An arginine on one of the target's helices carries the only positively charged side chain in a largely hydrophobic site. The target is an archaeal DUF1805 domain-containing protein, possibly just one domain of it.

Target sequence: MIICLRGILACGYFNLEVAERFGVTAAIVRGVSSFDEMLEAKVVNVTSKARELGVTEGCSGRDAVLRFS

The binder is an antibody Fv, with its heavy chain (HC) and light chain (LC) each numbered sequentially.

Starting sequence: VH: QVQLQESGGDLVKPGGSLRLSCAASGFTFSNADMNWVRQAPGKGLEWLSSIKNDGSTTNYADSVKGRFTISRDNAKNSLYLQMNSLRAEDTAVYYCARYLGEEDGGYEFGYWGQGTLVTVSS VL: QSALTQPPSASGSPGQSVTISCTGTSSDIEFLPGVSWYQQHPGKAPKLMIYEVSKRPSGVPDRFSGSKSGNTASLTVSGLQAEDEADYFCSSINLFGNYVFGGGTKLTVL

Folding the sequences together gives this model.
């Protein structure tokens, strides 16, 4: 996972339900295993807190990191 | 008022099977997700399995996946754990547990039974 | 096997304070408010004392308190009493959905 000032970009092993319940700012990418692959991947899920920062499904992992920084 | 009572713990040989039961009272059982947690003698706690209130979703720790099956009967206010292919390391006190919250409350175990001892030995 | 580290023992005299630590990873503790503490007397089931780092269930006295800093959660028992002699376990449900428990701390009241 990539840890930023205001949020986390994570892969498919991350539990979105736990993150949502505890109010974590997170965006999920899948099918990737490296830092560079995560930045290029399409975000497939976000928590409510991530959506409040303007991160939505369909954006790149790079877009999410920029919003979480 | 919340009461959980486990039963069915016994001495069994490696490779054997055992079915544990948990009788629930003092709350609406069909609204609560339920869990099994075990504790080896002199050791810490290990979460084993969970089941949603309606039985729709089950989860298992890797240590028991494929060998243990959680189930529930909401008409009987009962939770079950079918344990197959038992090993010496499965020796433990087995607890049924409910989360603190009434609905989808936390992930903390607020209510526990007194436990039932399972011993797996030659 | 345990992802959370606790000291194996702690002690204090009646009326004093004792703090028990629980150390994990960032995905276990730092980024989650979901740390819990359980008290267990010999031969008894665990009892939930603290949840969500610092909250007490109804019926737990306020001399039990919890806190967190970075990857370390702490349980503090103030005004120590004889009945506080027990095993104490921390736990978390981590960001991967796994329950993790500490190995436990035996608290002795001297």
């Amino acid at each position: 996972m990539i840890i930023c000032l205001r949020g986390i970009l994570a892969c498919g092993y991350f539990n979105l339900e736990v993150a949502e319940r505890f109010g974590v700012t997170a965006a999920i990418v899948r099918g990737v295993s490296s830092f560079d692959e995560m930045l290029e991947a399409k975000v497939v899920n976000v928590t409510s807190k991530a959506r409040e920062l303007g991160v939505t499904e369909g954006c790149s992992g790079r877009d999410a990191v920029l919003r979480f920084s | 008022q919340v009461q959980l009572q486990e039963s069915g713990g016994d001495l069994v040989k490696p490779g054997g099977s055992l079915r544990l039961s948990c009788a629930a009272s003092g709350f609406t059982f069909s609204n609560a997700d339920m869990n099994w947690v075990r504790q080896a003698p002199g050791k810490g706690l290990e979460w084993l399995s969970s089941i949603k209130n309606d039985g729709s979703t089950t989860n298992y720790a890797d240590s028991v996946k494929g060998r243990f099956t959680i189930s529930r009967d909401n008409a009987k206010n009962s939770l079950y754990l079918q344990m197959n292919s038992l090993r010496a390391e499965d020796t433990a006190v087995y607890y049924c547990a409910r989360y603190l919250g009434e609905e989808d409350g936390g992930y903390e175990f607020g209510y526990w039974g007194q436990g039932t001892l399972v011993t797996v030995s030659s | 096997q345990s992802a959370l580290t606790q000291p194996p023992s702690a002690s204090g005299s009646p009326g004093q304070s004792v703090t028990i630590s629980c150390t994990g990873t960032s995905s276990d503790i730092e980024f989650l408010p979901g740390v819990s503490w359980y008290q267990q007397h010999p031969g008894k089931a665990p009892k939930l004392m603290i949840y969500e780092v610092s909250k007490r269930p109804s019926g737990v006295p306020d001399r039990f308190s919890g806190s967190k800093s970075g990857n370390t959660a702490s349980l503090t028992v103030s005004g120590l009493q004889a009945e506080d002699e027990a095993d104490y376990f921390c736990s978390s449900i981590n960001l991967f959905g796994n329950y993790v428990f500490g190995g436990g701390t035996k608290l002795t009241v001297l």

Residues marked HC or LC are the binder's, and all others are the target's. The site comprises helical Glu17, Val18, Ala19, Arg21 and Phe22, strand residue Ile8, and loop residues Met1, Ile3, Tyr13, Phe14, Asn15 and Val24.

All structures and binding outcomes here come from computation, and none is measured. Each mutant is built on and compared with the template, the best design so far, and its replacements are kept only if it does better. The first template has no reliably modelled position on the target.

## Mutant 1

LC D28R and LC P33L, both in CDR-L1, improve predicted binding. A defined complex appears, with LC Leu33 resting against Phe22 and LC Arg28 grazing Ile3. Leucine offers the aromatic ring a flexible hydrophobic partner, which may be the larger contribution, though the pair is not separated. This mutant becomes the template.

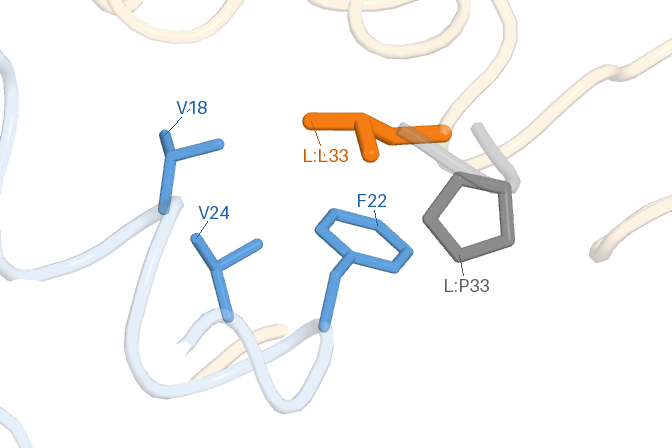
LC P33L is shown near Val18, Phe22 and Val24, with the old side chain gray, the new one orange and target residues blue, as in all close-ups. Each close-up shows one of several predicted models, with close polar atoms joined by dashes; the description keeps to bonds found in a majority of the models.

## Mutant 2

With LC L33Y and LC G97D, computed binding drops sharply, and no dependable complex remains. Tyrosine may be too bulky for the place LC Leu33 fills against Phe22. In CDR-L3, aspartate adds a charge where LC Gly97 lies lightly against Asn15 and hydrophobic Val18.

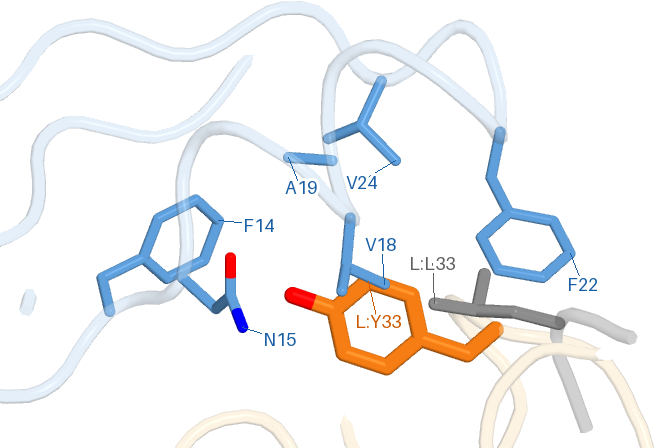
LC L33Y is shown with Phe14, Asn15, Val18, Ala19, Phe22 and Val24.

## Mutant 3

The combination of HC G105L, LC E30Q, LC G34R and LC I93V badly underperforms in silico. Its placement is uncertain, so only the template offers clues. There, HC Gly105 in CDR-H3 hydrogen-bonds to Arg21 through its backbone, LC Gly34 skims Phe22, and LC Glu30 has no lasting contact. LC Ile93 lies against Val18 and Phe22, and the shorter valine could loosen that fit.

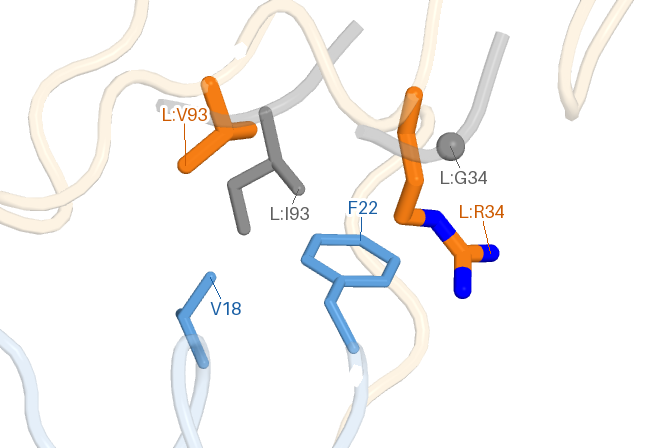
LC I93V and LC G34R appear beside Val18 and Phe22.

## Mutant 4

HC D104L, HC Y107W, LC G34L and LC L95F greatly reduce predicted binding, leaving the complex unresolved. In the template, HC Tyr107 covers Val18, Arg21 and Phe22, while LC Leu95 nestles against Phe14 and Ala19 and forms a main-chain hydrogen bond with Asn15. Larger rings could crowd either spot. The new leucines replace residues that only brush Arg21 (HC Asp104) and Phe22 (LC Gly34).

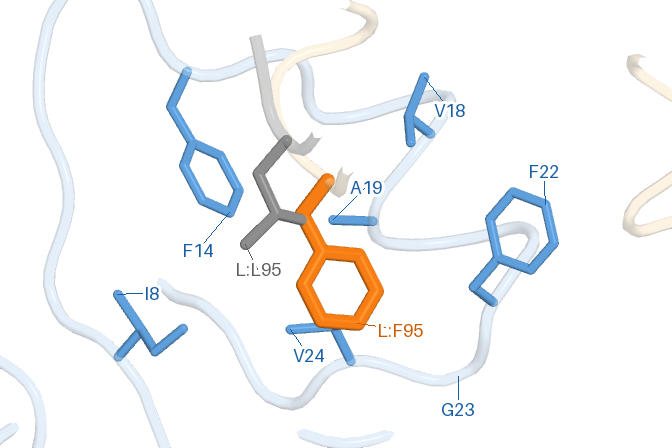
LC L95F, superimposed on the template's pose, is shown with Phe14, Ala19, Val24 and their neighbors.

## Mutant 5

Computed binding goes far down with HC G105Q and LC L33R, and the Fv has no credible placement. Arginine brings a charge to the hydrophobic contact between LC Leu33 and Phe22, near the like-charged Arg21. Glutamine might also disturb the backbone bond from HC Gly105 to Arg21.

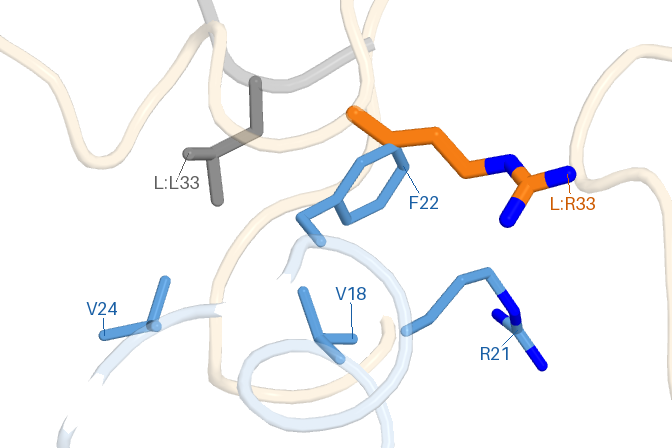
LC L33R, superimposed on the template's pose, is shown with Val18, Arg21, Phe22 and Val24.

## Mutant 6

Pairing HC G106S with LC F96V leaves predicted binding much reduced and the arrangement undefined. LC Phe96 lies against the aromatic Tyr13 and Phe14, a surface that valine is probably too short to cover. Serine also adds a side chain where HC Gly106 passes close to Arg21.

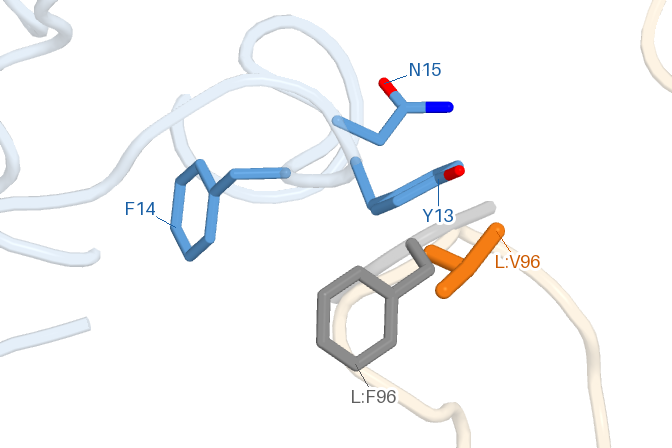
LC F96V is drawn with Tyr13, Phe14 and Asn15.

## Mutant 7

The mutant carrying HC G105P and HC Y107F outperforms the template in silico and takes its place. HC Phe107 keeps the tyrosine's contacts with Val18, Arg21 and Phe22 and also reaches Glu17. HC Pro105 loses the backbone bond to Arg21, but the neighboring HC Asp104 gains a salt bridge to it. Proline may stiffen CDR-H3 in a shape that presents this acid well.

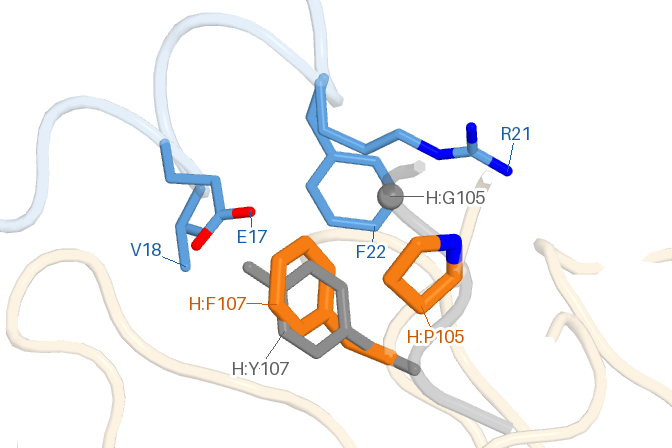
HC Y107F and HC G105P are shown with Glu17, Val18, Arg21 and Phe22.

## Mutant 8

HC D104S with LC L95W sends computed binding steeply down. The model cannot settle on a complex. Serine lacks the charge for the salt bridge to Arg21, and tryptophan may overfill the space LC Leu95 occupies beside Phe14 and Ala19, endangering the main-chain bond to Asn15.

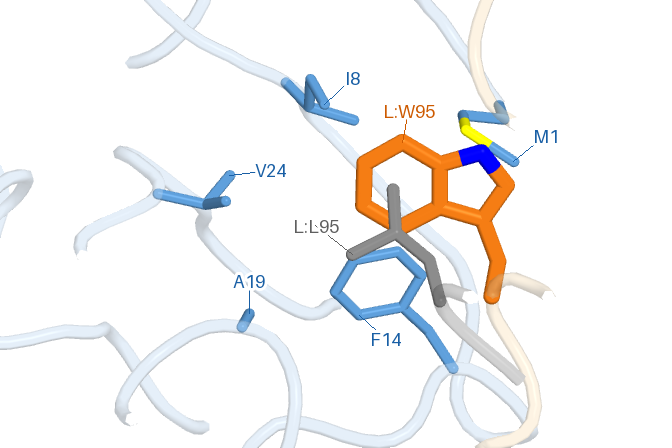
LC L95W is shown among Met1, Ile8, Phe14, Ala19 and Val24.

## Mutant 9

Predicted binding is reduced by LC L33I and LC F96W. LC Ile33 still meets Phe22, and LC Trp96 adds Met1 to the phenylalanine's contact with Tyr13, so the contacts do not explain the decline. Isoleucine's branching near the backbone or the larger indole ring may simply fit less well.

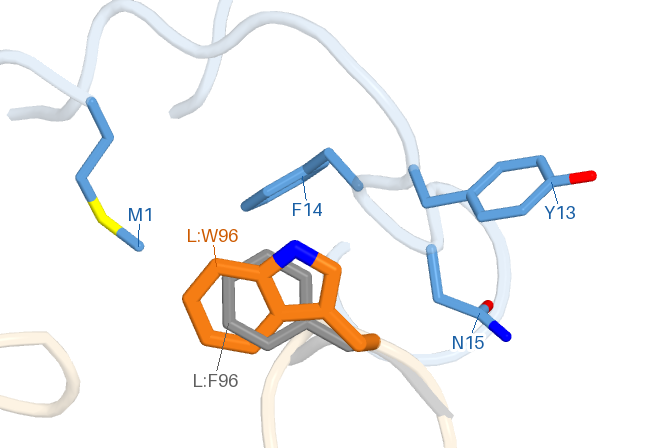
LC F96W is drawn with Met1, Tyr13, Phe14 and Asn15.

## Mutant 10

Together, HC K52A, LC G34A, LC I93N and LC G97R underperform by a wide margin in silico, with no trustworthy binding geometry. Alanine removes the salt bridge between HC Lys52, in CDR-H2, and Glu17. Asparagine puts a polar amide where LC Ile93 meets Val18 and Phe22. Both glycines lie near the target and may have little room to grow.

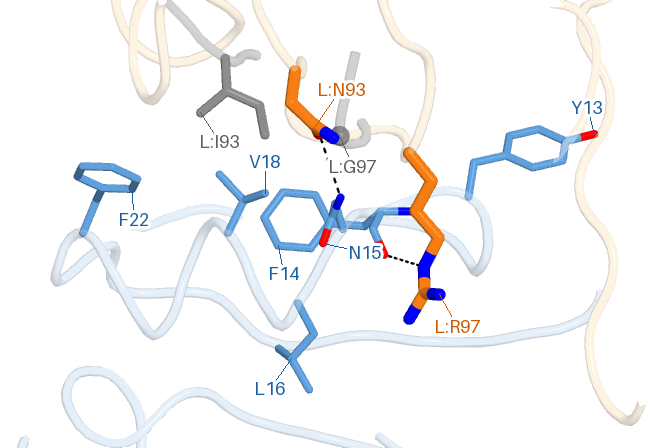
LC G97R and LC I93N are shown with target residues including Asn15, Val18 and Phe22.

## Mutant 11

For LC I93Q plus LC N94R, predicted binding is greatly reduced and no clear complex emerges. Glutamine, like asparagine, is probably a poor substitute for isoleucine against the nonpolar Val18 and Phe22. Arginine adds bulk and charge where LC Asn94 only grazes Val18.

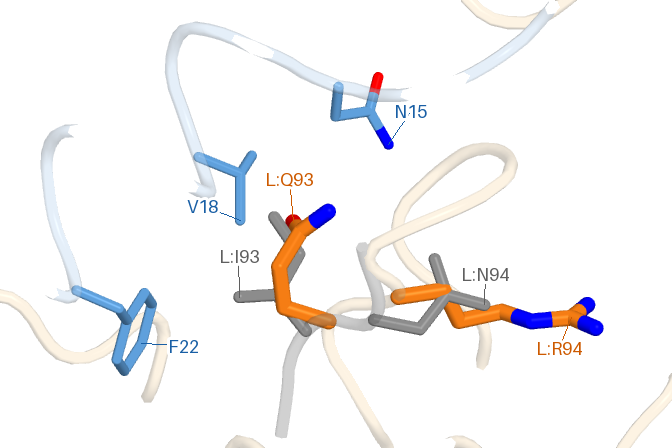
LC I93Q and LC N94R appear beside Asn15, Val18 and Phe22.

## Mutant 12

HC D104Q, HC F107Y, LC E52Y and LC L95P bring computed binding far down, leaving the Fv's position in doubt. Arg21 loses its salt-bridge partners, HC Asp104 and LC Glu52 of CDR-L2. Proline has no backbone NH and restricts the loop, which could upset the bond to Asn15 and the packing on Phe14 and Ala19. HC Tyr107, already tolerated in earlier templates, is a less likely cause.

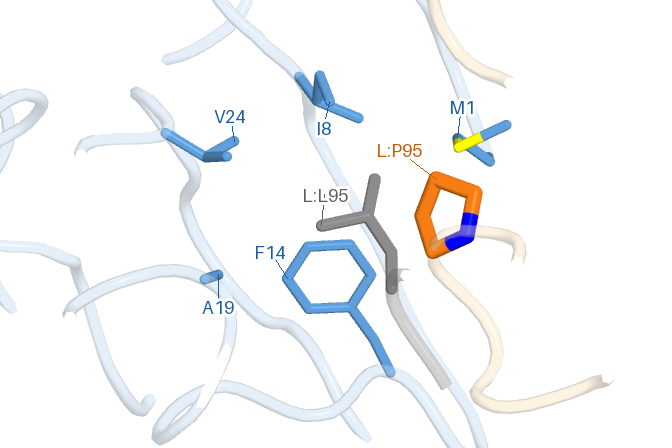
LC L95P is shown among Met1, Ile8, Phe14, Ala19 and Val24.

## Mutant 13

Predicted binding improves with LC N94T and LC Y99H, and both enter the template. LC Thr94 touches Val18 as lightly as asparagine does, neither residue at LC 99 holds a contact, and HC Phe107 loses its packing against Phe22. The contacts leave this gain unexplained, although an effect on the shape of CDR-L3 is possible.

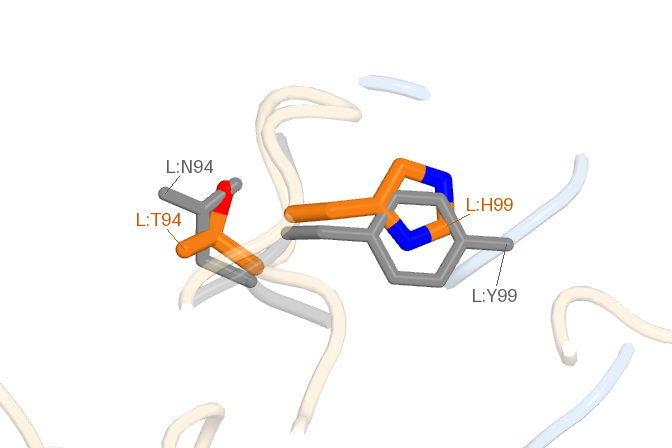
LC N94T and LC Y99H are shown, with no target residue near enough to draw.

## Mutant 14

Introducing HC K52N and LC G34Q causes a large fall in computed binding. LC Gln34 presses against Phe22, which glycine only skims, but HC Asn52 has no lasting contact, so the salt bridge to Glu17 is gone. The lost charge pair plausibly outweighs the added packing, though glutamine may carry its own cost.

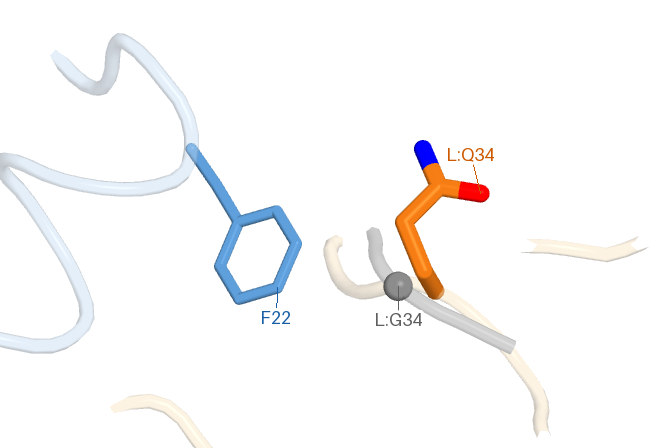
LC G34Q is drawn beside Phe22.

## Mutant 15

With HC N31S, HC F107Y, LC F31S and LC E52I, the mutant outperforms the template in silico and succeeds it. HC Tyr107 keeps Val18 and Arg21 and trades Glu17 for Phe22. LC Ile52 gives up glutamate's salt bridge and merely brushes Arg21, while position 31 has no steady contact in either chain, before or after.

Elsewhere, HC Pro105 gains a backbone hydrogen bond to Arg21, LC Ile29 reaches Ile3, and LC Leu95 reaches Val24. HC Asp33 also no longer sits close to the like-charged Glu17. The gain may reflect a better seating of the whole Fv.

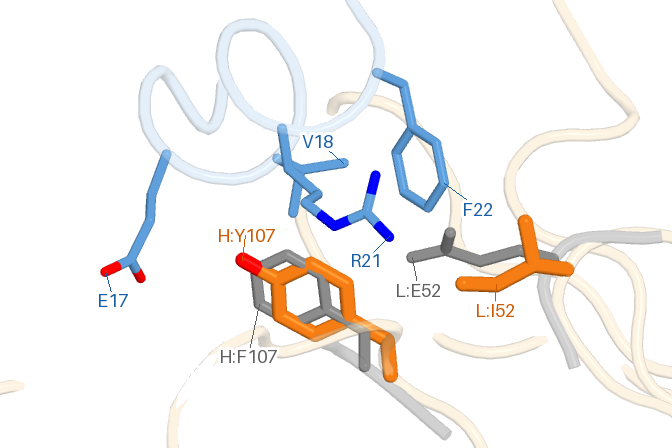
HC F107Y and LC E52I are shown with Glu17, Val18, Arg21 and Phe22.

## Mutant 16

HC P105R, HC G106P, HC Y107V and LC F96M heavily reduce predicted binding. HC Arg105 keeps the backbone bond but places a positive charge beside Arg21, and the HC Asp104 salt bridge disappears. HC Val107 retains Phe22 but loses Val18 and Arg21. HC Pro106 no longer skims Phe22, and LC Met96 keeps Tyr13 and Phe14 but loses Met1. Repulsion and thinner packing probably both contribute.

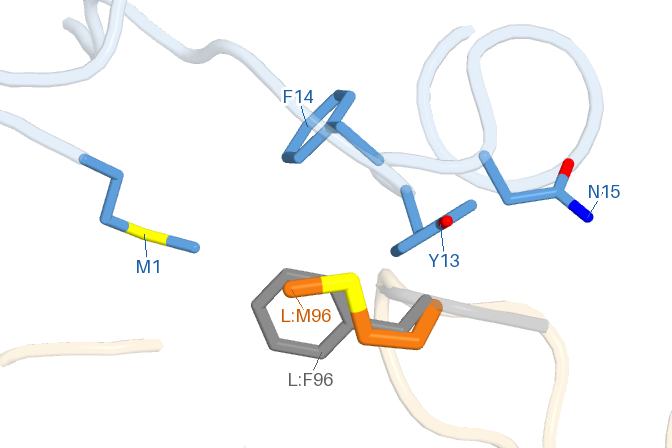
LC F96M is drawn with Met1, Tyr13, Phe14 and Asn15.

## Mutant 17

The pair LC L33W and LC I93T underperforms severely in silico and yields no reliable complex. Both positions bear on Phe22. Tryptophan may crowd the ring, while the smaller, more polar threonine would cover it and Val18 less well than isoleucine.

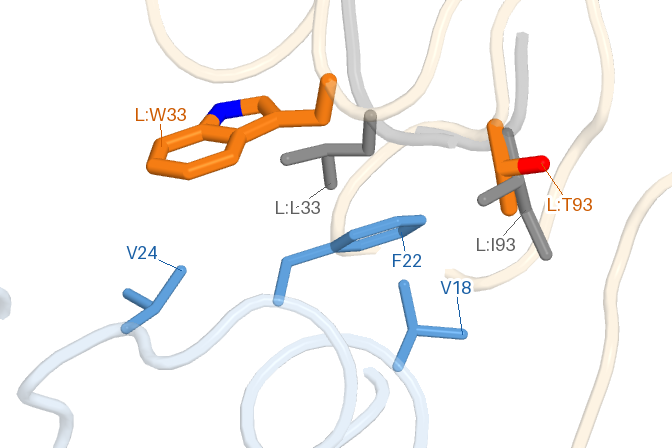
LC L33W and LC I93T appear with Val18, Phe22 and Val24.

## Mutant 18

Computed binding plunges with LC I52V and LC F96D, and the placement becomes uncertain. Valine trims a side chain that hardly reaches Arg21. Aspartate is the likelier cause, since it puts a small charged group where LC Phe96 covers Met1, Tyr13 and Phe14.

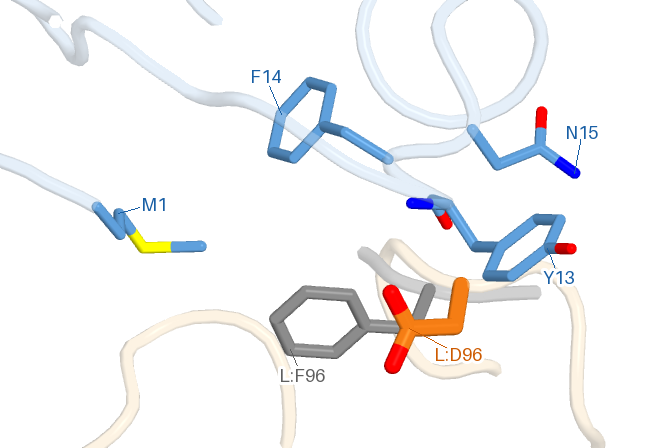
LC F96D is drawn with Met1, Tyr13, Phe14 and Asn15.

## What the target favors

Mutant 15 is the best design overall, with a confidently modelled interface and predicted binding far above the start. It carries HC N31S and G105P, and LC D28R, F31S, P33L, E52I, N94T and Y99H. HC 107 is back to its original tyrosine.

Final sequence: VH: QVQLQESGGDLVKPGGSLRLSCAASGFTFSSADMNWVRQAPGKGLEWLSSIKNDGSTTNYADSVKGRFTISRDNAKNSLYLQMNSLRAEDTAVYYCARYLGEEDPGYEFGYWGQGTLVTVSS VL: QSALTQPPSASGSPGQSVTISCTGTSSRIESLLGVSWYQQHPGKAPKLMIYIVSKRPSGVPDRFSGSKSGNTASLTVSGLQAEDEADYFCSSITLFGNHVFGGGTKLTVL

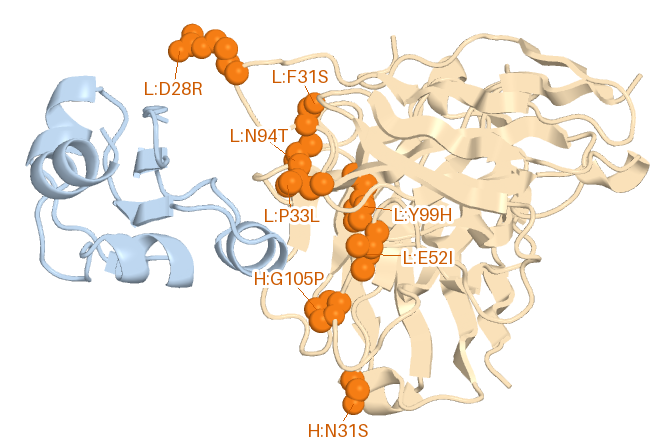
The final complex is shown with the target pale blue, the binder pale orange and side chains that differ from the start as orange spheres.

Every mutant combines replacements, so preferences at single positions are inferences. On the HC, the predictions favor complementary charges: Lys52 for the target's Glu17, and Asp104 for its Arg21. HC Pro105 adds a backbone bond to Arg21, and tyrosine or phenylalanine at HC 107 lies across the helix. The salt bridge from LC 52 appears dispensable.

On the LC, the predictions favor closely sized hydrophobic side chains. LC Leu33 and LC Ile93 meet Phe22, the latter also covering Val18, and LC Ile29 meets Ile3. LC Leu95 fits against Phe14, Ala19 and Val24 while its backbone bonds to Asn15, and LC Phe96 spans Met1, Tyr13 and Phe14.

The predictions argue against large rings at LC 33 and 95, polar or charged groups at LC 33, 93 and 96, and replacing the glycines at LC 34, LC 97 and HC 106. They also disfavor neutralizing HC Lys52 or HC Asp104, or placing a positive charge next to the target's Arg21.